The target was a Haloferacales protein containing a transcriptional coactivator p15 (PC4) C-terminal domain.

Target sequence: MEWTRNRSEEDLVEWTRADGYVTIRRRRRADGGWVVRLDRLYQAPEGSGYRRERVDDVESAERLVEAWKDEHGAAEEQSST

Starting nanobody, numbered sequentially: QLQLQESGPGLVKPSETLSLTCTVSGGPVIARGVYNGWIRQPPGKGLEWIGHILDNGITVYNPSLENRVTISVDTSKNQFSLKLSSVTAADTAVYYCARVYINDDAPEPTYYRGQGTLVTVSS

Computed backbone of the complex, before any changes:
């Protein structure tokens, strides 16, 4: 599923998944580190959840963004066991 | 306490434009970290995201609808709106306005949703 880059500011970049239920953001922290954050928007079929990871540099943040786009690129059906 | 309320006609004729407004009370329609958007649920089906507008004015739409959808904000009325052109019976659904606030320091976003309004497309 495609991702749209919908915010590109100096210290904040954001992508939205094509169905609108998931966003990924990378943000520079005041201490020079980075945070990568995934949020589920609206009452998504995959259920609730978010992820947040701190990394030391932008290259690590970018790798994590791409990894999460791959991991979360399709609607997930693994909500029951 | 922030609240969302949908308003607009409950009946729309085929080929015309569906137009809904969401009035935000208890806070500004535009704020840092806020997404305002629309979702719908056709009868007997799941929720479908229509689109949203960010605090910086960028819009993102569901690709299946994007050539027919416009979402806009009126800060003077503290409202955001949906227009869906060229409607058919397939556009009959309960329409919800929705808002997500992401605080960078919080573990989860804050979700707001209106009560929903049924819009029927029928001659």
């Amino acid at each position: 599923m495609e991702w749209t880059r919908n915010r590109s500011e100096e210290d904040l970049v954001e992508w939205t998944r094509a169905d609108g239920y998931v966003t990924i953001r990378r943000r520079r922290r005041a201490d020079g580190g980075w945070v990568v954050r995934l949020d589920r928007l609206y009452q998504a079929p995959e259920g609730s959840g978010y992820r947040r990871e701190r990394v030391d540099d932008v290259e690590s943040a970018e790798r994590l963004v791409e990894a999460w786009k791959d991991e979360h690129g399709a609607a997930e059906e693994q909500s029951s066991t | 306490q922030l609240q969302l309320q949908e308003s607009g006609p409950g009946l729309v004729k085929p080929s015309e434009t569906l137009s809904l407004t969401c009035t935000v009370s208890g806070g500004p329609v535009i704020a840092r970290g806020v997404y305002n958007g629309w979702i719908r649920q056709p009868p007997g089906k799941g929720l479908e995201w229509i689109g949203h507008i960010l605090d910086n004015g960028i819009t993102v739409y569901n690709p299946s609808l994007e050539n027919r959808v416009t979402i806009s904000v009126d800060t003077s009325k503290n409202q955001f709106s949906l227009k869906l052109s060229s409607v058919t019976a397939a556009d009959t659904a309960v329409y919800y306005c929705a808002r997500v606030y992401i605080n960078d320091d919080a573990p989860e976003p804050t979700y707001y949703r209106g009560q929903g309004t049924l819009v029927t497309v029928s001659s």

All structures and binding effects were computed rather than measured.

The first trial, N103G+D104N, changed the binder's CDR3, where Asn103 grazed target Arg37 and Asp104 formed salt bridges with target Arg25 and Arg27. Predicted binding was preserved, and the starting design remained the parent sequence. Asn104 lay against Arg27 and made a backbone hydrogen bond with it, perhaps offsetting the lost charge pairs.

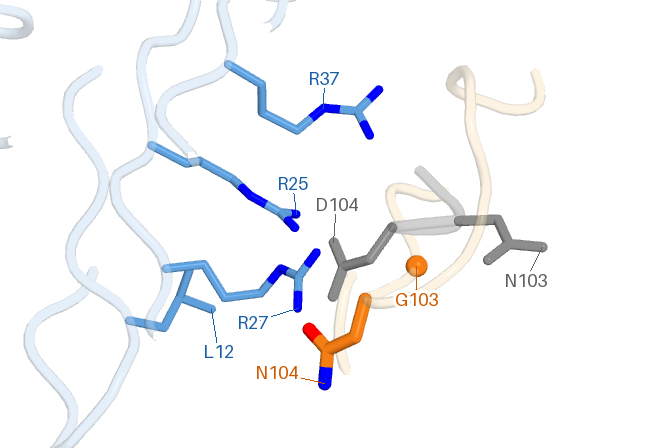
N103G+D104N near target Arg25, Arg27 and Arg37, with old side chains gray, new ones orange and target residues blue. In every panel, a dashed line is a polar contact in that particular model; some don't hold up in repeat predictions, and the text doesn't count them.

I58T+P109D altered Ile58 in CDR2, which rested on target Asn6, and Pro109 in CDR3, which rested on target Asp39. Modelled affinity held, and neither mutation was kept. Thr58 still met Asn6, but Asp109 put a like charge beside Asp39, and binder Tyr111 lost its hold on target Arg40 and Leu41. The contacts did not explain why this was tolerated.

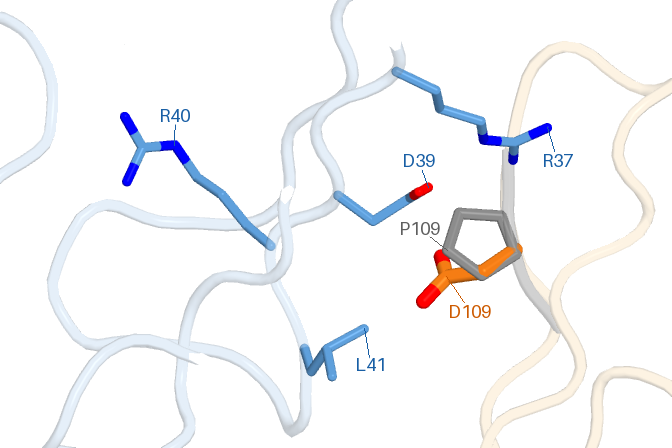
P109D near target Asp39, Arg40 and Leu41.

G33D replaced a CDR1 glycine that had no lasting target contact. The predicted interaction gained strength, and G33D entered the parent sequence. Asp33 formed salt bridges with target Arg25 and Arg27, although binder Arg32 also came near the latter's positive charge. Supplying a side chain that reached the target probably helped, whether through charge or simple contact.

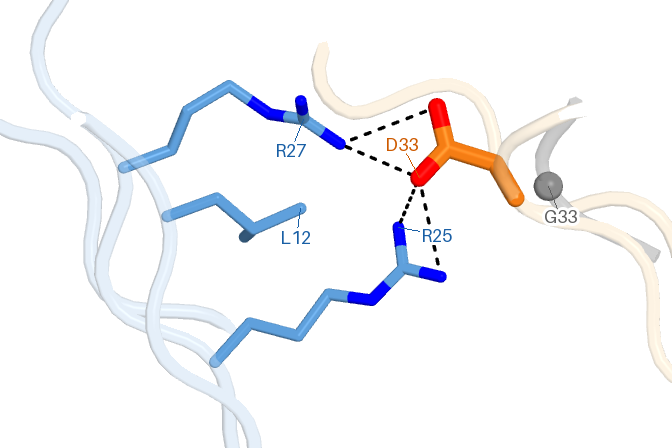
G33D near target Leu12, Arg25 and Arg27.

Y35L removed a CDR1 tyrosine that hydrogen-bonded to target Glu14 and packed against Thr23 and Leu41. The mutant's computed binding was about the same, so Tyr35 stayed. The shorter leucine, lacking a hydroxyl, only brushed target Glu14, Leu41 and Tyr42, suggesting that the hydrogen bond was dispensable.

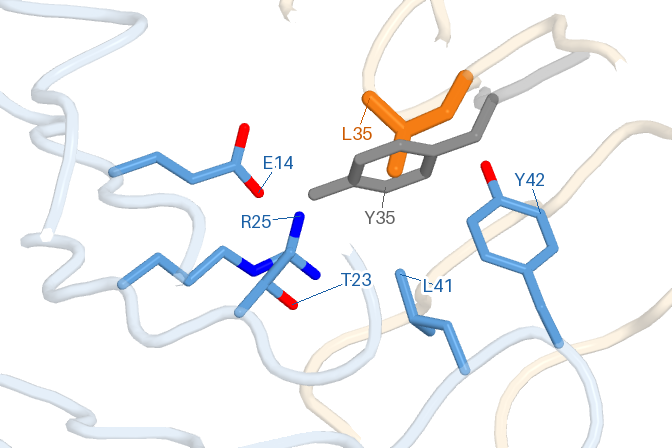
Y35L near target Glu14, Thr23 and Leu41.

D33L+V60A changed the aspartate paired with target Arg25 and Arg27, and a CDR2 valine touching target Thr16. With both in the binder, expected affinity held, and the parent sequence stood. Ala60 had no steady contact, while Leu33 skimmed target Arg7, Glu14 and Arg25. Binder Arg32 no longer crowded Arg27, which may have compensated for the missing salt bridges.

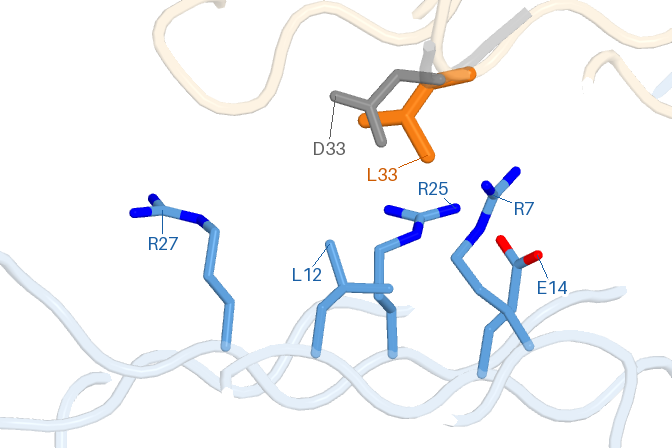
D33L near target Arg7, Glu14, Arg25 and Arg27.

I102L altered a CDR3 residue that lay against target Arg25, Arg37 and Asp39, with a backbone hydrogen bond to Arg25. The modelled interaction kept its strength, and Ile102 was retained. Leucine kept only the packing against Arg25 and Asp39, apparently enough for a side chain of the same size.

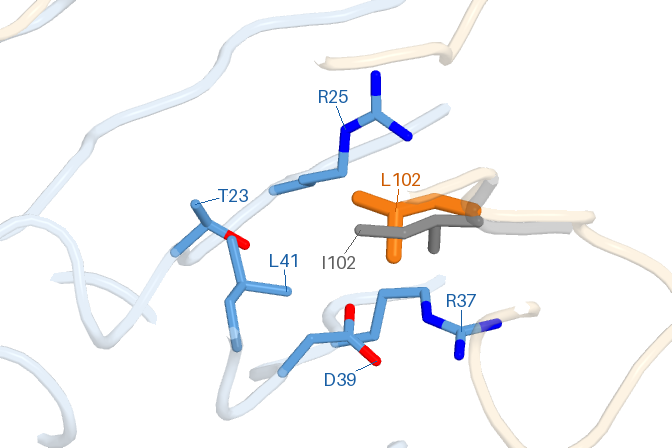
I102L near target Arg25, Arg37 and Asp39.

H52M replaced a CDR2 histidine that leaned on target Tyr42. Predicted binding was preserved, and the mutation was set aside. The flexible methionine touched target Thr16 instead, plausibly trading one contact for a comparable one.

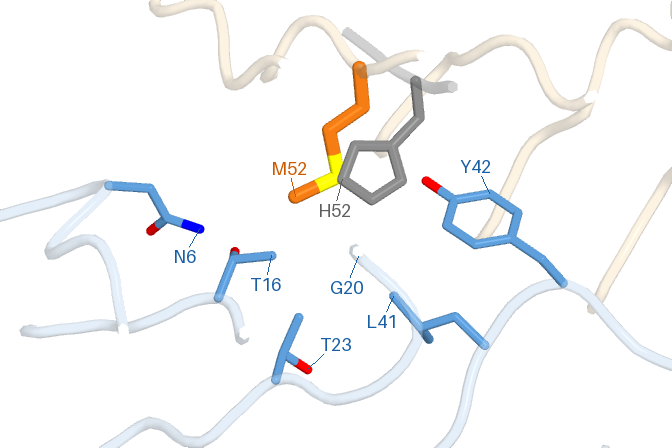
H52M near target Thr16 and Tyr42.

L54A+N103D changed Leu54 in CDR2, packed against target Asn6, and Asn103, in light contact with target Arg37. Computed affinity stayed level, and neither was adopted. Ala54 grazed target Arg7, and Asp103 formed no salt bridge with Arg37. Binder Arg32 gained one with target Asp11, possibly balancing the lost packing.

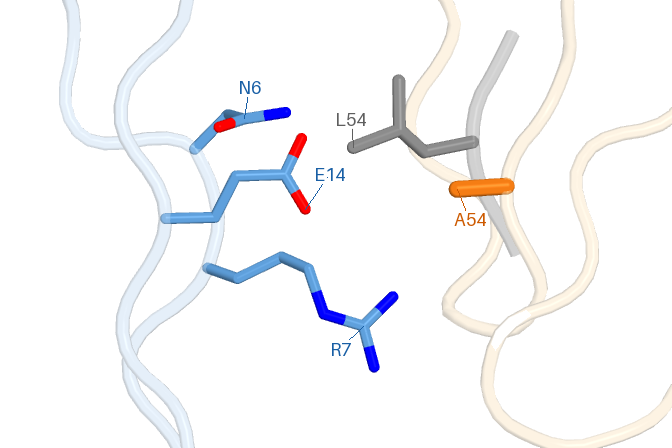
L54A near target Asn6 and Arg7.

N56H replaced a CDR2 asparagine that hydrogen-bonded to the backbone of target Asn6. The variant matched the parent sequence in predicted strength and was not kept. Histidine lay against target Arg7 and hydrogen-bonded to it, seemingly an even exchange of polar contacts.

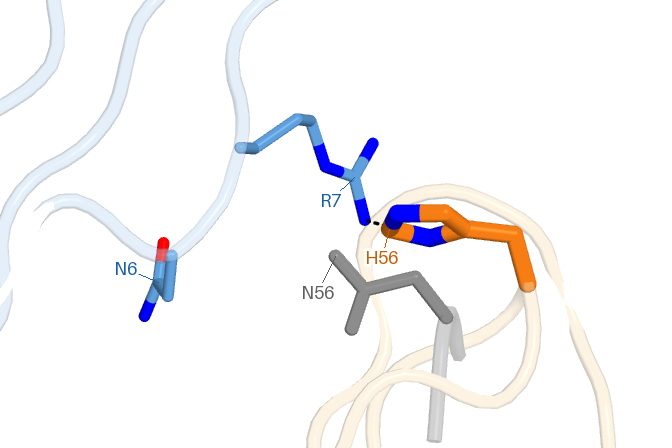
N56H near target Asn6 and Arg7.

I58L+Y111W changed the isoleucine on target Asn6 and a CDR3 tyrosine hydrogen-bonded to the backbone of target Arg40. Modelled binding was maintained, leaving the parent sequence unchanged. Leu58 still covered Asn6, while Trp111 swapped the hydrogen bond for packing against target Gln43. A new salt bridge from binder Asp104 to target Arg29 may have helped even the trade.

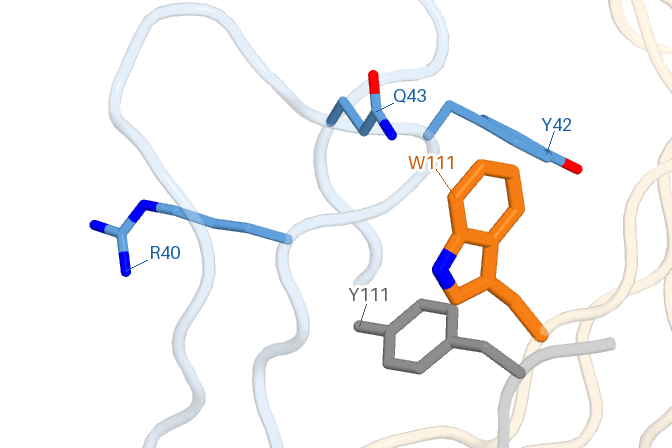
Y111W near target Arg40 and Gln43.

D105N neutralized a CDR3 aspartate paired with target Arg29 and Arg52. Expected affinity held, and Asp105 stayed. Asparagine scarcely reached either arginine, so these salt bridges probably contributed little net benefit, as is common when water competes for the charges.

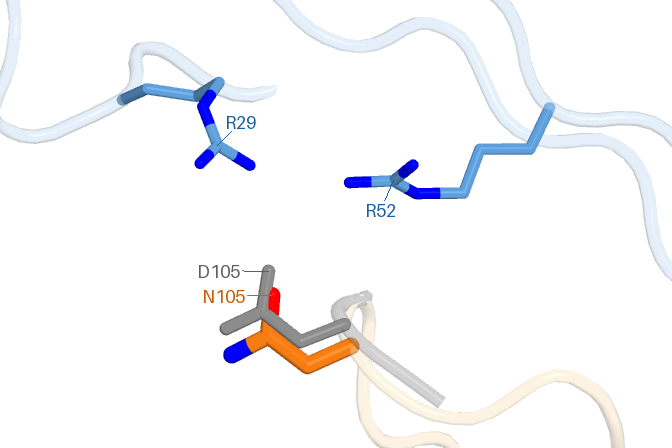
D105N near target Arg29 and Arg52.

D33F put an aromatic ring in place of the CDR1 aspartate bridging target Arg25 and Arg27. The computed interaction kept its strength, and Asp33 remained. Phe33 packed against target Leu12 and Arg25, while binder Arg32 left the vicinity of Arg27. Since phenylalanine served as well as aspartate, the advantage over glycine probably did not require a negative charge.

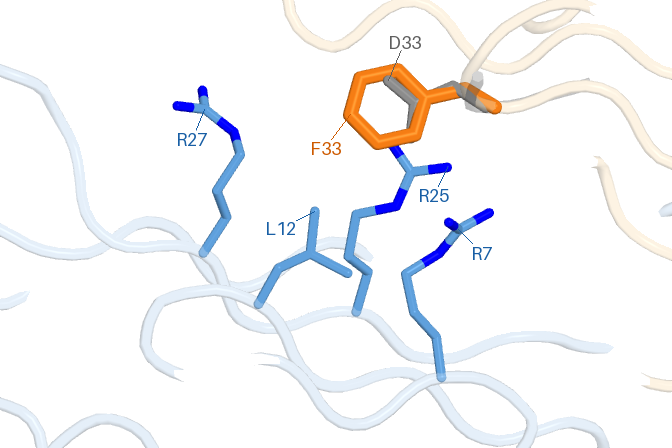
D33F near target Leu12, Arg25 and Arg27.

P107Q replaced a CDR3 proline resting on target Tyr50. Predicted binding was enhanced, and the mutation joined G33D in the parent sequence. Gln107 kept the Tyr50 contact and added a backbone hydrogen bond with target Arg37, while binder Asp104 gained a salt bridge to target Arg29. Removing proline frees a backbone NH and relaxes the chain, which may have let the loop settle more closely.

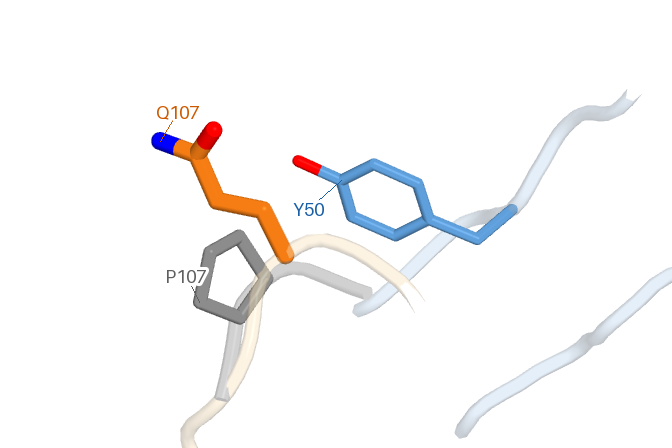
P107Q near target Tyr50.

D55S+Y111D changed Asp55 in CDR2, salt-bridged to target Arg7, and Tyr111, which touched target Leu41 and hydrogen-bonded to the Arg40 backbone. Modelled affinity rose sharply, and both mutations were carried forward. Ser55 made no steady contact, and Asp111 only brushed target Leu41, Tyr42 and Gln43. Elsewhere, binder Trp49 gained packing against target Thr16 but lost a backbone hydrogen bond with Tyr21. Binder Arg32 paired with target Glu9, which also came close to the like charge of binder Asp33. These mixed changes did not explain so large a gain, and neither mutation could be credited alone.

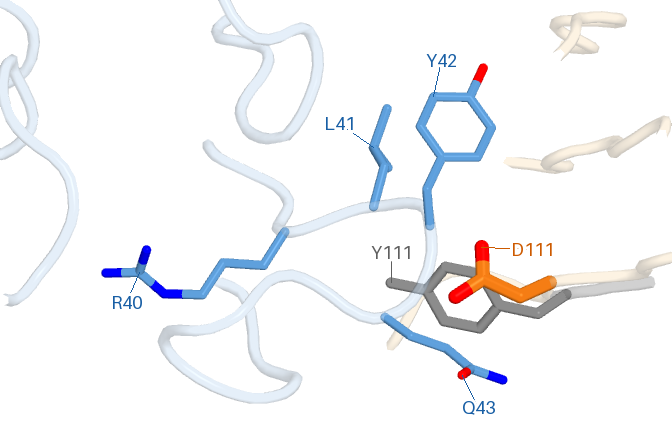
Y111D near target Arg40, Leu41, Tyr42 and Gln43.

Q107W+D111W replaced the glutamine contacting target Arg37 and Tyr50, and the aspartate skimming target Leu41 through Gln43. The predicted interaction lost much of its strength, and the pair was dropped. Trp107 packed against target Tyr50 and Arg52, with backbone hydrogen bonds to Arg37 and Tyr50, and Trp111 covered Leu41 and Tyr42. However, binder Trp49 lost contact with target Thr16 and Ala18. The two bulky rings together may have displaced the framework, although Trp111 had been tolerated alongside I58L.

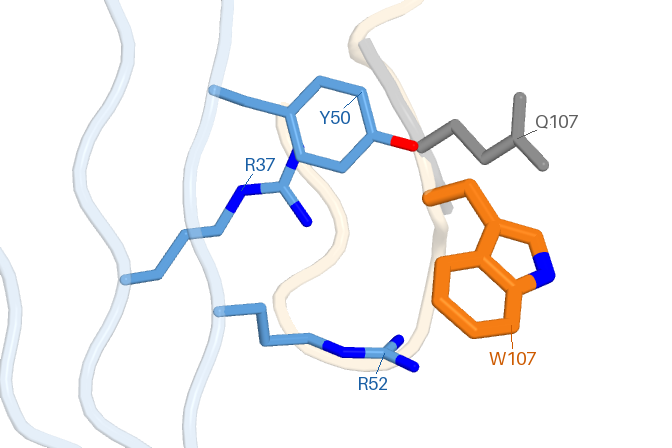
Q107W near target Arg37, Tyr50 and Arg52.

I58T, now alone, changed the CDR2 isoleucine lying against target Asn6. Computed binding was greatly diminished, so Ile58 stayed. The smaller, polar threonine hardly reached Asn6, and binder Tyr35 lost packing against target Glu14 and Leu41. Threonine had kept the Asn6 contact in I58T+P109D, so its cost probably depended on the surrounding sequence.

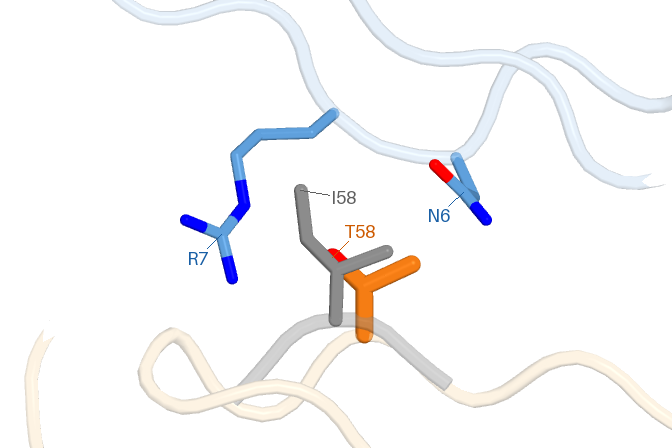
I58T near target Asn6 and Arg7.

The best design was G33D+D55S+P107Q+Y111D. It was predicted to bind far better than the starting nanobody, with moderate confidence in the modelled interface.

Final sequence: QLQLQESGPGLVKPSETLSLTCTVSGGPVIARDVYNGWIRQPPGKGLEWIGHILSNGITVYNPSLENRVTISVDTSKNQFSLKLSSVTAADTAVYYCARVYINDDAQEPTDYRGQGTLVTVSS

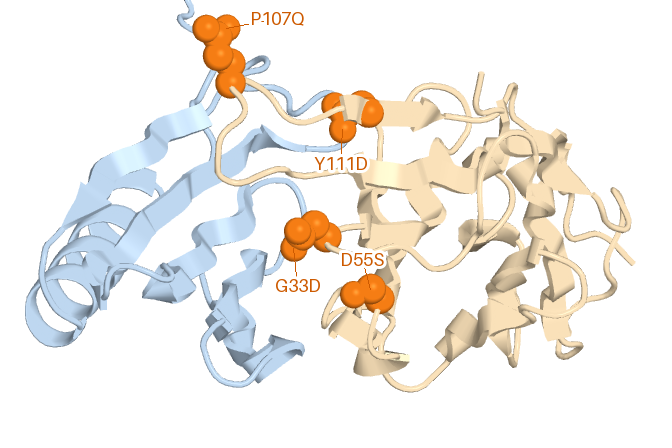
The final complex, with the target pale blue, the binder pale orange and the mutated side chains as orange spheres.

Overall, the predictions favored a binder that covered target Leu41 and Tyr42 with aromatic and aliphatic residues, including Tyr35, Trp49 and Val100, and met target Arg25, Arg27 and Arg29 with acidic ones, although the salt bridges tested were replaceable. Binder position 33 did better with a side chain, acidic or hydrophobic, than with glycine. Position 107 favored glutamine over proline beside target Arg37 and Tyr50, and position 58 was safest as isoleucine or leucine against target Asn6. Binder Ser55 and Asp111 were favored as a pair, while positions 35, 52, 56 and 102 each tolerated a substitute. The predictions argued against tryptophans at both 107 and 111, and against threonine at 58 in the final design.